# Fitting a nanobody to the RsbRD N-terminal domain

How does a binder grip a surface where oily side chains lie among charged ones? It has to cover the hydrophobic parts without leaving a buried charge short of a partner. That is the problem at this largely helical site on an RsbT co-antagonist protein RsbRD N-terminal domain-containing protein from Archangiaceae. All structures and binding outcomes here are computed, not measured.

Target: MGMLGHTDIQTTMGLSQLIERHRQEVIVRWKEMVRTLSDARHLSEESLENHVPDLLDWLVVRLRDRDAADVYGSQMLSRVHAFQRVGDDFDLVEVLAELAVLRDVLLGVWAEQPGEASPAEVIQLNRDLDDVVAVCTTEFARQILAKYGAPREATQAMGP

Starting nanobody: EVQLVESGGGLVQPGGSLRLSCAASGRTDSIIIVGWFRQAPGKGRELVASIEVSTGNTYYPDSVEGRFTISRDNAKRMVYLQMNSLRAEDTAVYYCAALVPEDDGRLRLYWGQGTQVTVSS

Modelled complex:
């Protein structure tokens, strides 16, 4: 259970390995749920996925090795994804919903594998997901405000 | 296994223009996104342009929209950042960065060493 783990019972899989093993399932389940959003309904498979598979892969690297997953890569992916969703005519609620669905699918996969991955790893996953959500929604809001003429503050007014 | 080298920085007056170049070598066929970041003294790095290799789609934050243009030349393995209507606040070290899926499935962000852009009268 703890971070140092007791390995003598059976090989407990780390969260990154668990997600990697179920990667395709996570993506498929995420797409099925997101496809119910009105502006996602008619997107091609490529446009629907956009950078969510890349963000998932980045989260996996963050769980395994925080130094290998440069924070600027996550910021780049999150901002590019958010910008494309403006072009897909999503509203902010839909952007939040698709990211919440990703969290729900990941937690569901973990819950379906009792005894795997520690709660500490799950807490860390949720922290990394919160960062993705923060960057995506902040960028989305900035793009919407700039497009529709609301007060534009070039600062991080949409920050935490 | 991807190497990036920036060039084209320098000193320019407000309102002027510069074109930055990023030469890519190594396993460049694996790059999925190329971006330009900048870092002003005492600040973090800020993404100022990116281009998706597969689609050609570009991204710009509001601070540079309409003034900066990213483009690429596949034959020369080059990515360019055209910077017009430069302002004092554009003064920074500019970095080229490339996002690459590695053979082990990990995403990695490769960085150049940076080129200085200084906008002052």
């Amino acid at each position: 259970m703890g971070m140092l783990g007791h390995t003598d019972i059976q090989t407990t899989m780390g969260l990154s390995q668990l997600i990697e093993r179920h990667r395709q399932e996570v993506i498929v389940r995420w797409k099925e749920m997101v496809r119910t959003l009105s502006d996602a309904r008619h997107l091609s498979e490529e446009s629907l996925e956009n950078h969510v598979p890349d963000l998932l892969d980045w989260l996996v690297v963050r769980l395994r090795d925080r130094d290998a997953a440069d924070v600027y890569g996550s910021q780049m992916l999150s901002r590019v994804h958010a910008f494309q969703r403006v072009g897909d005519d999503f509203d902010l609620v839909e952007v939040l919903a698709e990211l919440a669905v990703l969290r729900d699918v990941l937690l569901g996969v973990w819950a379906e594998q009792p005894g795997e991955a520690s709660p500490a790893e799950v807490i860390q996953l949720n922290r990394d997901l919160d960062d993705v959500v923060a960057v995506c929604t902040t960028e989305f809001a900035r793009q919407i405000l700039a497009k529709y003429g609301a007060p534009r503050e070039a600062t991080q007014a949409m920050g935490p | 296994e991807v190497q990036l080298v920036e060039s084209g920085g320098g000193l320019v007056q407000p309102g002027g223009s510069l074109r930055l170049s990023c030469a890519a070598s190594g396993r460049t066929d694996s790059i999925i996104i190329v971006g330009w970041f900048r870092q002003a003294p005492g600040k973090g790095r800020e993404l100022v342009a990116s281009i998706e290799v597969s689609t050609g789609n570009t991204y710009y934050p509001d601070s540079v929209e309409g003034r900066f243009t990213i483009s690429r030349d596949n034959a020369k393995r080059m990515v360019y950042l055209q910077m017009n209507s430069l302002r004092a606040e554009d003064t920074a070290v500019y970095y080229c960065a490339a996002l690459v899926p590695e053979d082990d499935g990990r995403l990695r962000l490769y960085w150049g060493q940076g080129t200085q852009v200084t906008v002052s009268s």

Numbering is sequential along each chain, with no antibody scheme. Every mutation is in the nanobody, and each mutant is made from and compared with the template, the best design so far.

## 1. L109P

Say we put L109P into the binder. Is the prediction a gain, a loss or no real change? A large loss. L109, in CDR3, rests against target Y72, and with proline the model finds no convincing way to dock. Proline's shorter reach or its constraint on the backbone may be responsible.

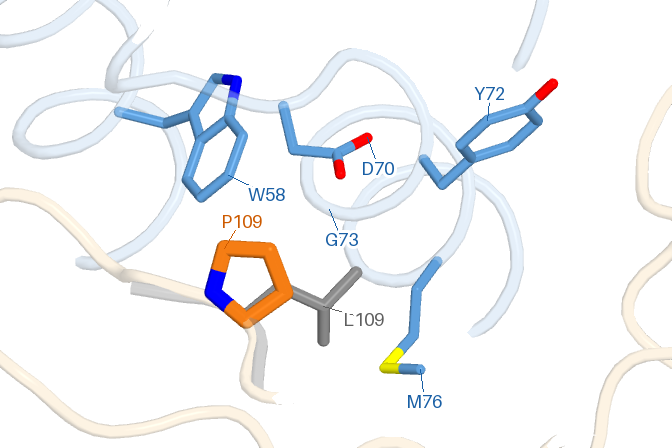
L109P overlaid on the template's pose near target W58 and Y72, with the old side chain gray, the new one orange and target residues blue. Dashes in these pictures mark polar contacts in a single prediction; only those that persist from model to model count as bonds in the text.

## 2. L99M, L107Y and L109R

Up, down or flat: predicted binding after L99M, L107Y and L109R? Far down. In the template, these CDR3 leucines cover target L77, the D54/D57/W58 patch and Y72, respectively. The mutant has no reliable placement. Added bulk or charge could be at fault, but no single mutation can be blamed.

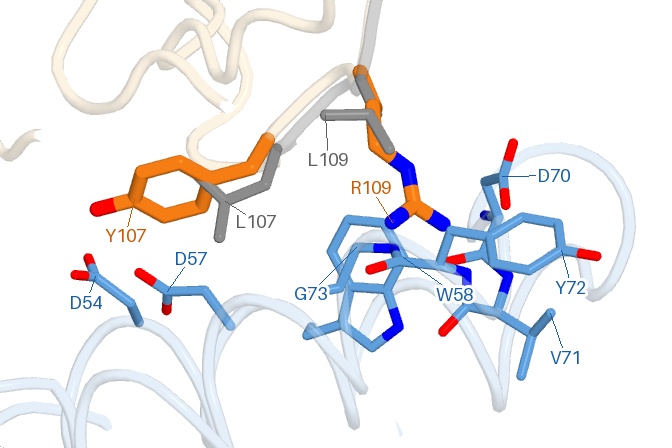
L107Y and L109R overlaid on the template's pose near target D57, W58 and Y72.

## 3. L109Y

Should L109Y count as a predicted downgrade? Yes, a large one. Aromatic rings can stack, but replacing the leucine beside target Y72 with tyrosine leaves the docking uncertain. The space may not suit a broad, rigid ring.

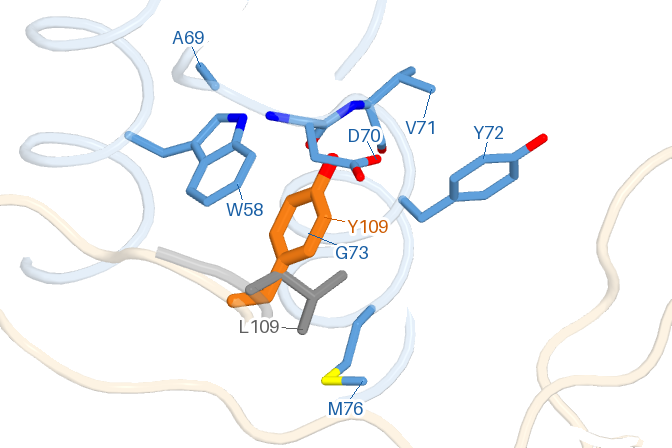
L109Y overlaid on the template's pose near target W58, Y72 and M76.

## 4. Y59F

Suppose we make Y59F. Does modelled binding gain, lose or hold? It loses heavily. Y59, in CDR2, lies against target R79, F83 and E139 and hydrogen-bonds to E139. Phenylalanine lacks only the hydroxyl, yet no dependable complex emerges, which suggests that this bond helps locate the binder.

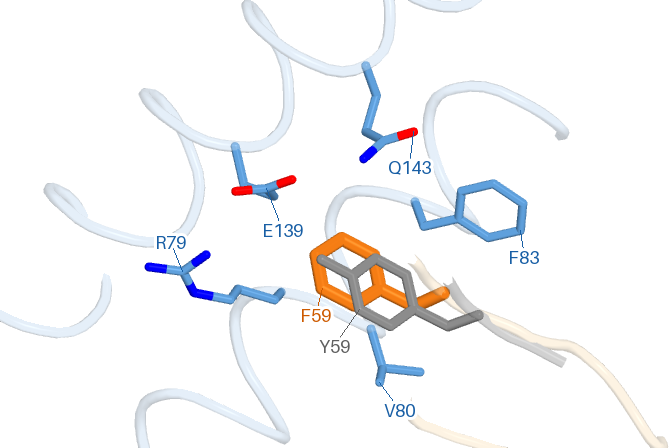
Y59F beside target R79, F83 and E139.

## 5. L107P

Which way does predicted binding move with L107P? Far up. L107 contacts target D54, D57 and W58. Proline leaves D54, keeps the other two and reaches V61, while binder L109 now also meets target W58. A compact, nonpolar ring probably suits this surface and may steady CDR3. This mutant becomes the template.

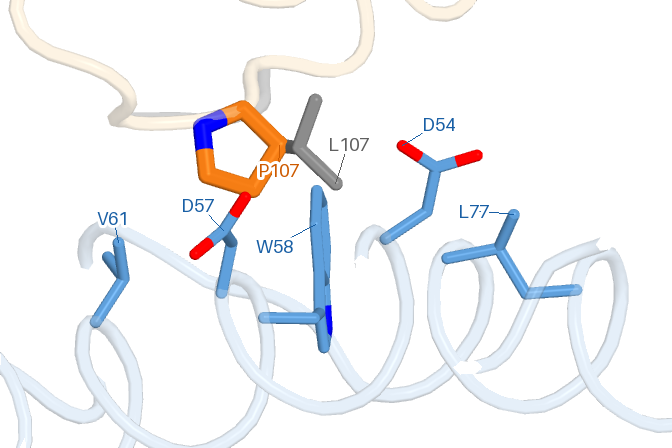
L107P beside target D54, D57, W58 and V61.

## 6. I32P, T58I and Y59L

Is the mutant with I32P, T58I and Y59L expected to be a step down? Yes, a long one. Binder I32 (CDR1) and T58 (CDR2) only graze target D54 and F83, and their replacements make no lasting contact. L59 keeps target R79 and F83 but loses V80 and the E139 hydrogen bond, and the binder shifts. Losing that bond is a plausible cause, though it is not isolated here.

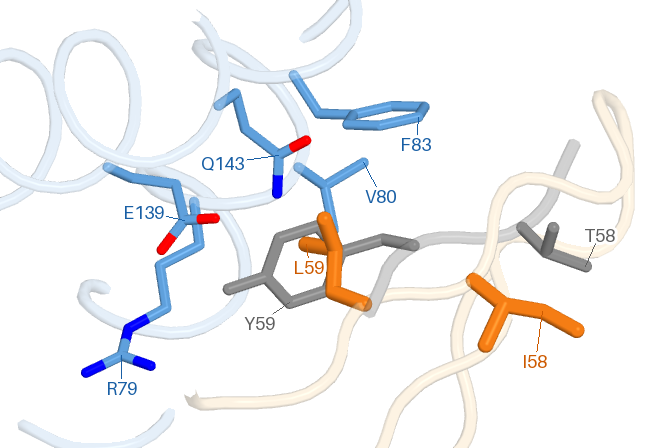
Y59L and T58I near target R79, F83 and E139.

## 7. P107S

Say we introduce P107S. Is a gain, a loss or little change predicted? A large loss. Serine forms a hydrogen bond to target D54 but gives up proline's packing against D57, W58 and V61. Binder Y59 also slips off target V80 and F83. The polar contact seems a poor trade for a snug, stiff ring.

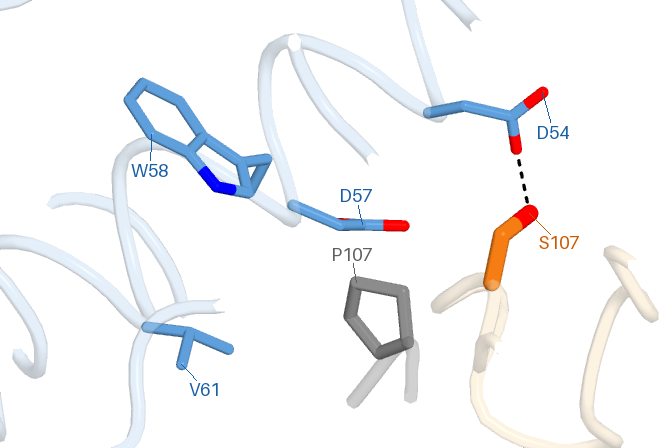
P107S beside target D54, D57, W58 and V61.

## 8. S50R

Up, down or flat: computed binding after S50R? Steeply down. Binder S50, in CDR2, just brushes target V80, and the arginine mutant has no trustworthy docking. A long, charged side chain probably finds little room there, and target R79 may repel it.

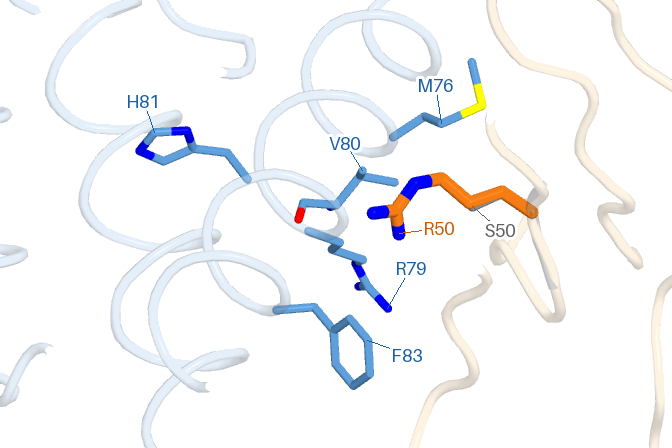
S50R overlaid on the template's pose near target M76, R79 and V80.

## 9. L99V

Does the model regard L99V as a downgrade? Yes, a severe one. In this template, L99 nestles against target W58, M76 and L77. Valine, a carbon shorter, hardly reaches them. Contacts elsewhere rearrange, with binder P107 leaving target V61. Hydrophobicity without enough reach appears insufficient.

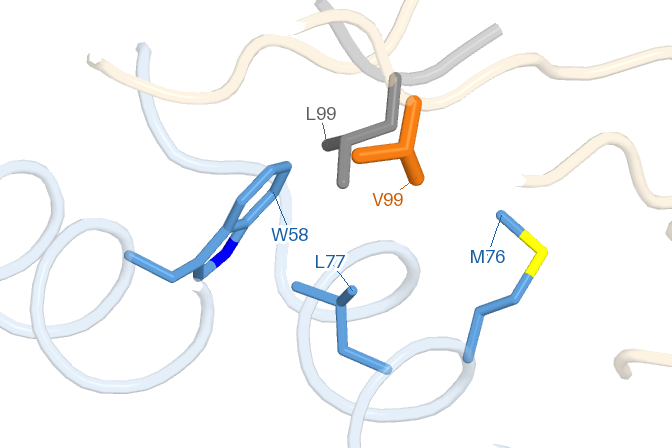
L99V beside target W58, M76 and L77.

## 10. L109F

Suppose we build L109F. Does predicted binding gain, lose or stay level? It loses greatly. L109 bridges target W58 and Y72. Phenylalanine keeps Y72 but trades W58 for G73 and M76, and the binder moves. As with tyrosine, the ring seems to be a poor fit.

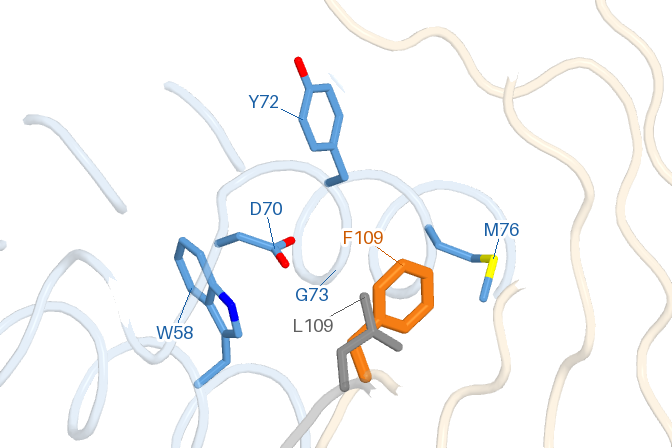
L109F beside target W58, Y72, G73 and M76.

## 11. E52K

Does modelled binding rise, fall or stay flat after E52K? It rises. E52, in CDR2, hydrogen-bonds to target H51. Lysine gives up that bond but stays against the histidine, and binder I32 settles onto target D54. These contacts alone hardly explain the gain, though a positive charge may suit a region containing target E46 and D54. E52K joins the template.

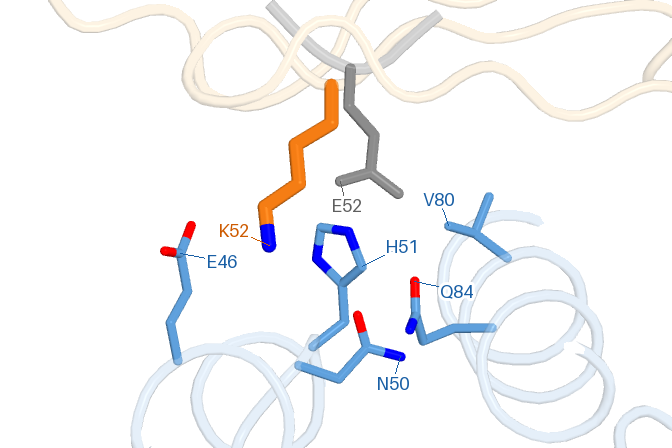
E52K near target E46, N50 and H51.

## 12. L109A

Is L109A a predicted downgrade? Yes, by a wide margin. Alanine removes the branched end that spans target W58 and Y72, and the model cannot place the binder with confidence. With smaller and larger side chains both faring badly, leucine's particular shape seems to matter.

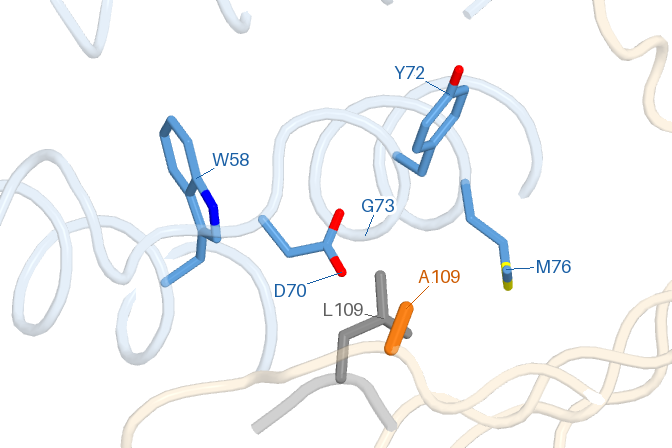
L109A near target W58 and Y72.

## 13. I33Y, G105S and R106G

Say we combine I33Y, G105S and R106G. Is the prediction a gain, a loss or no real change? A gain. I33, in CDR1, contacts target M76 and V80. Tyrosine keeps M76, adds L77, and both packs against and hydrogen-bonds to H51 and D54, suiting a border between oily and polar surface.

In CDR3, G105 has no steady contact, whereas S105 makes a backbone hydrogen bond with target R64. R106G sacrifices a salt bridge to target E20 and most packing on V61 and R64, but removes a positive charge beside R64. Binder K52 also gains a salt bridge to target D54. The credit cannot be divided, and all three mutations enter the template.

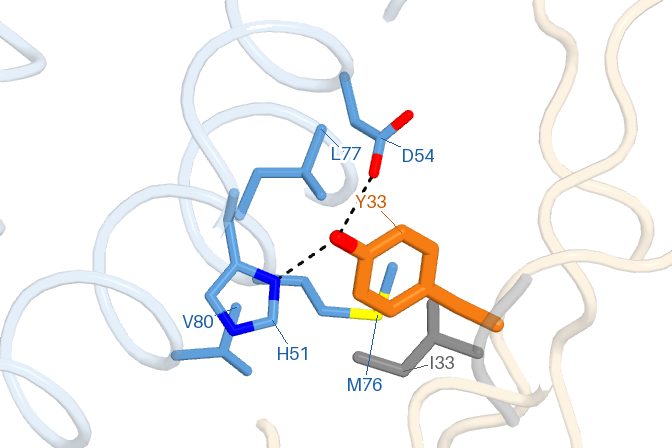
I33Y beside target H51, D54, M76 and L77.

## 14. I32Y, Y59W and P107Y

Up, down or flat: expected binding after I32Y, Y59W and P107Y? Far down. Binder I32 only skims target D54, but Y59 supplies the hydroxyl for target E139, and P107 fits against target D57, W58 and V61. With all three enlarged, no credible docking appears. Crowding or the missing hydroxyl could explain it.

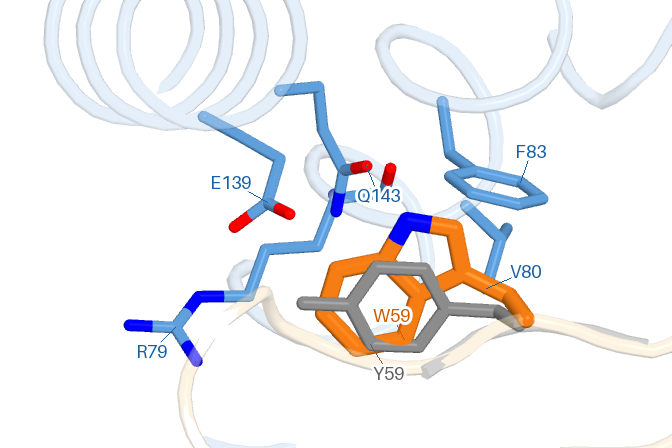
Y59W overlaid on the template's pose near target R79, F83 and E139.

## 15. I32R, T58I and R108T

Should I32R, T58I and R108T together count as a predicted downgrade? No, essentially a sideways move. R32 turns a glancing contact with target D54 into a salt bridge. Binder positions 58 and 108 (CDR3) remain peripheral, brushing target F83 and W58, while binder S50 loses target M76. The bridge may add little because binder K52 already pairs with that aspartate. The template is unchanged.

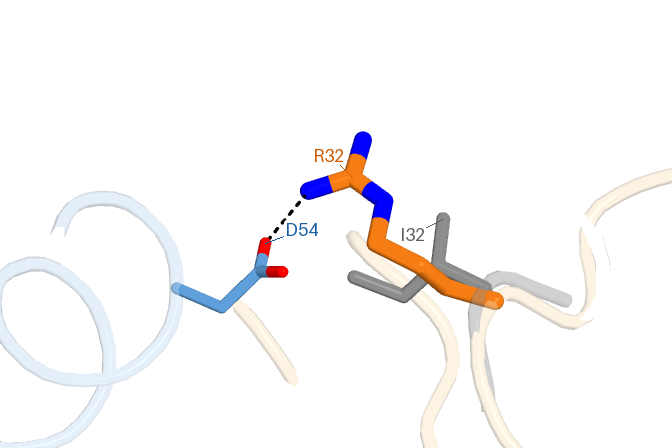
I32R beside target D54.

## 16. L99F, S105T and L109V

Suppose we make L99F, S105T and L109V. Does computed binding gain, lose or hold? It loses substantially. F99 keeps target W58 and M76 but swaps L77 for G73. T105 lacks the backbone bond to target R64, and V109 exchanges target Y72 for D70. Binder F37 also leaves target M76. Any of these changes might contribute.

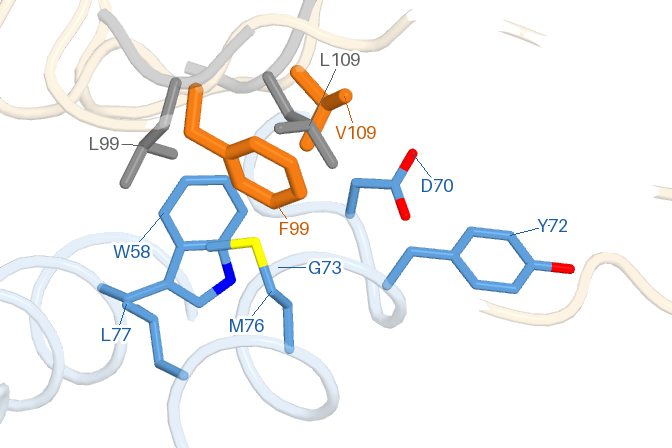
L99F and L109V near target W58, Y72, M76 and L77.

## What does this target want?

The best design is mutant 13, which carries I33Y, E52K, G105S, R106G and L107P and is predicted to bind far better than the starting nanobody.

Final nanobody: EVQLVESGGGLVQPGGSLRLSCAASGRTDSIIYVGWFRQAPGKGRELVASIKVSTGNTYYPDSVEGRFTISRDNAKRMVYLQMNSLRAEDTAVYYCAALVPEDDSGPRLYWGQGTQVTVSS

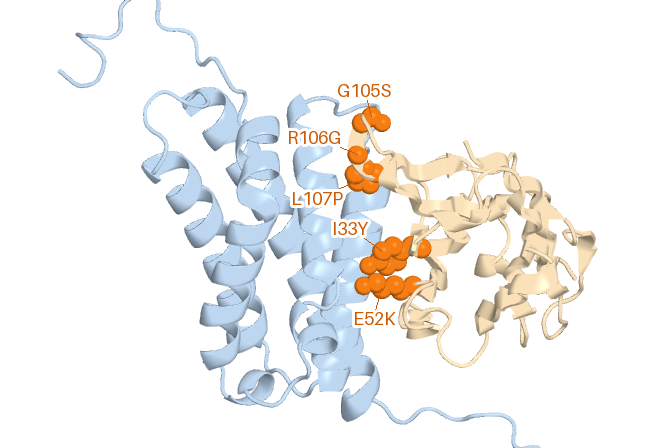
The whole final complex, with the target pale blue, the binder pale orange and side chains that differ from the start as orange spheres.

The predictions favor closely fitted hydrophobic side chains over target W58, V61, Y72, M76 and L77: leucines at binder positions 99 and 109, and proline at 107. Framework residues F37, R45, L47 and W111, never varied here, add cover over target Y72 and M76.

Around that patch, they favor tyrosine at binder position 59, whose hydroxyl meets target E139, and lysine at 52, near target H51 and D54. Binder Y33, bonding to those same two residues, and S105 and G106, beside target R64, are supported only as a group.

The predictions argue against shortening binder L99, resizing L109, putting serine at 107, removing Y59's hydroxyl or placing arginine at 50. An added hydrogen bond or salt bridge does not by itself ensure better predicted binding, so preserve the packing first.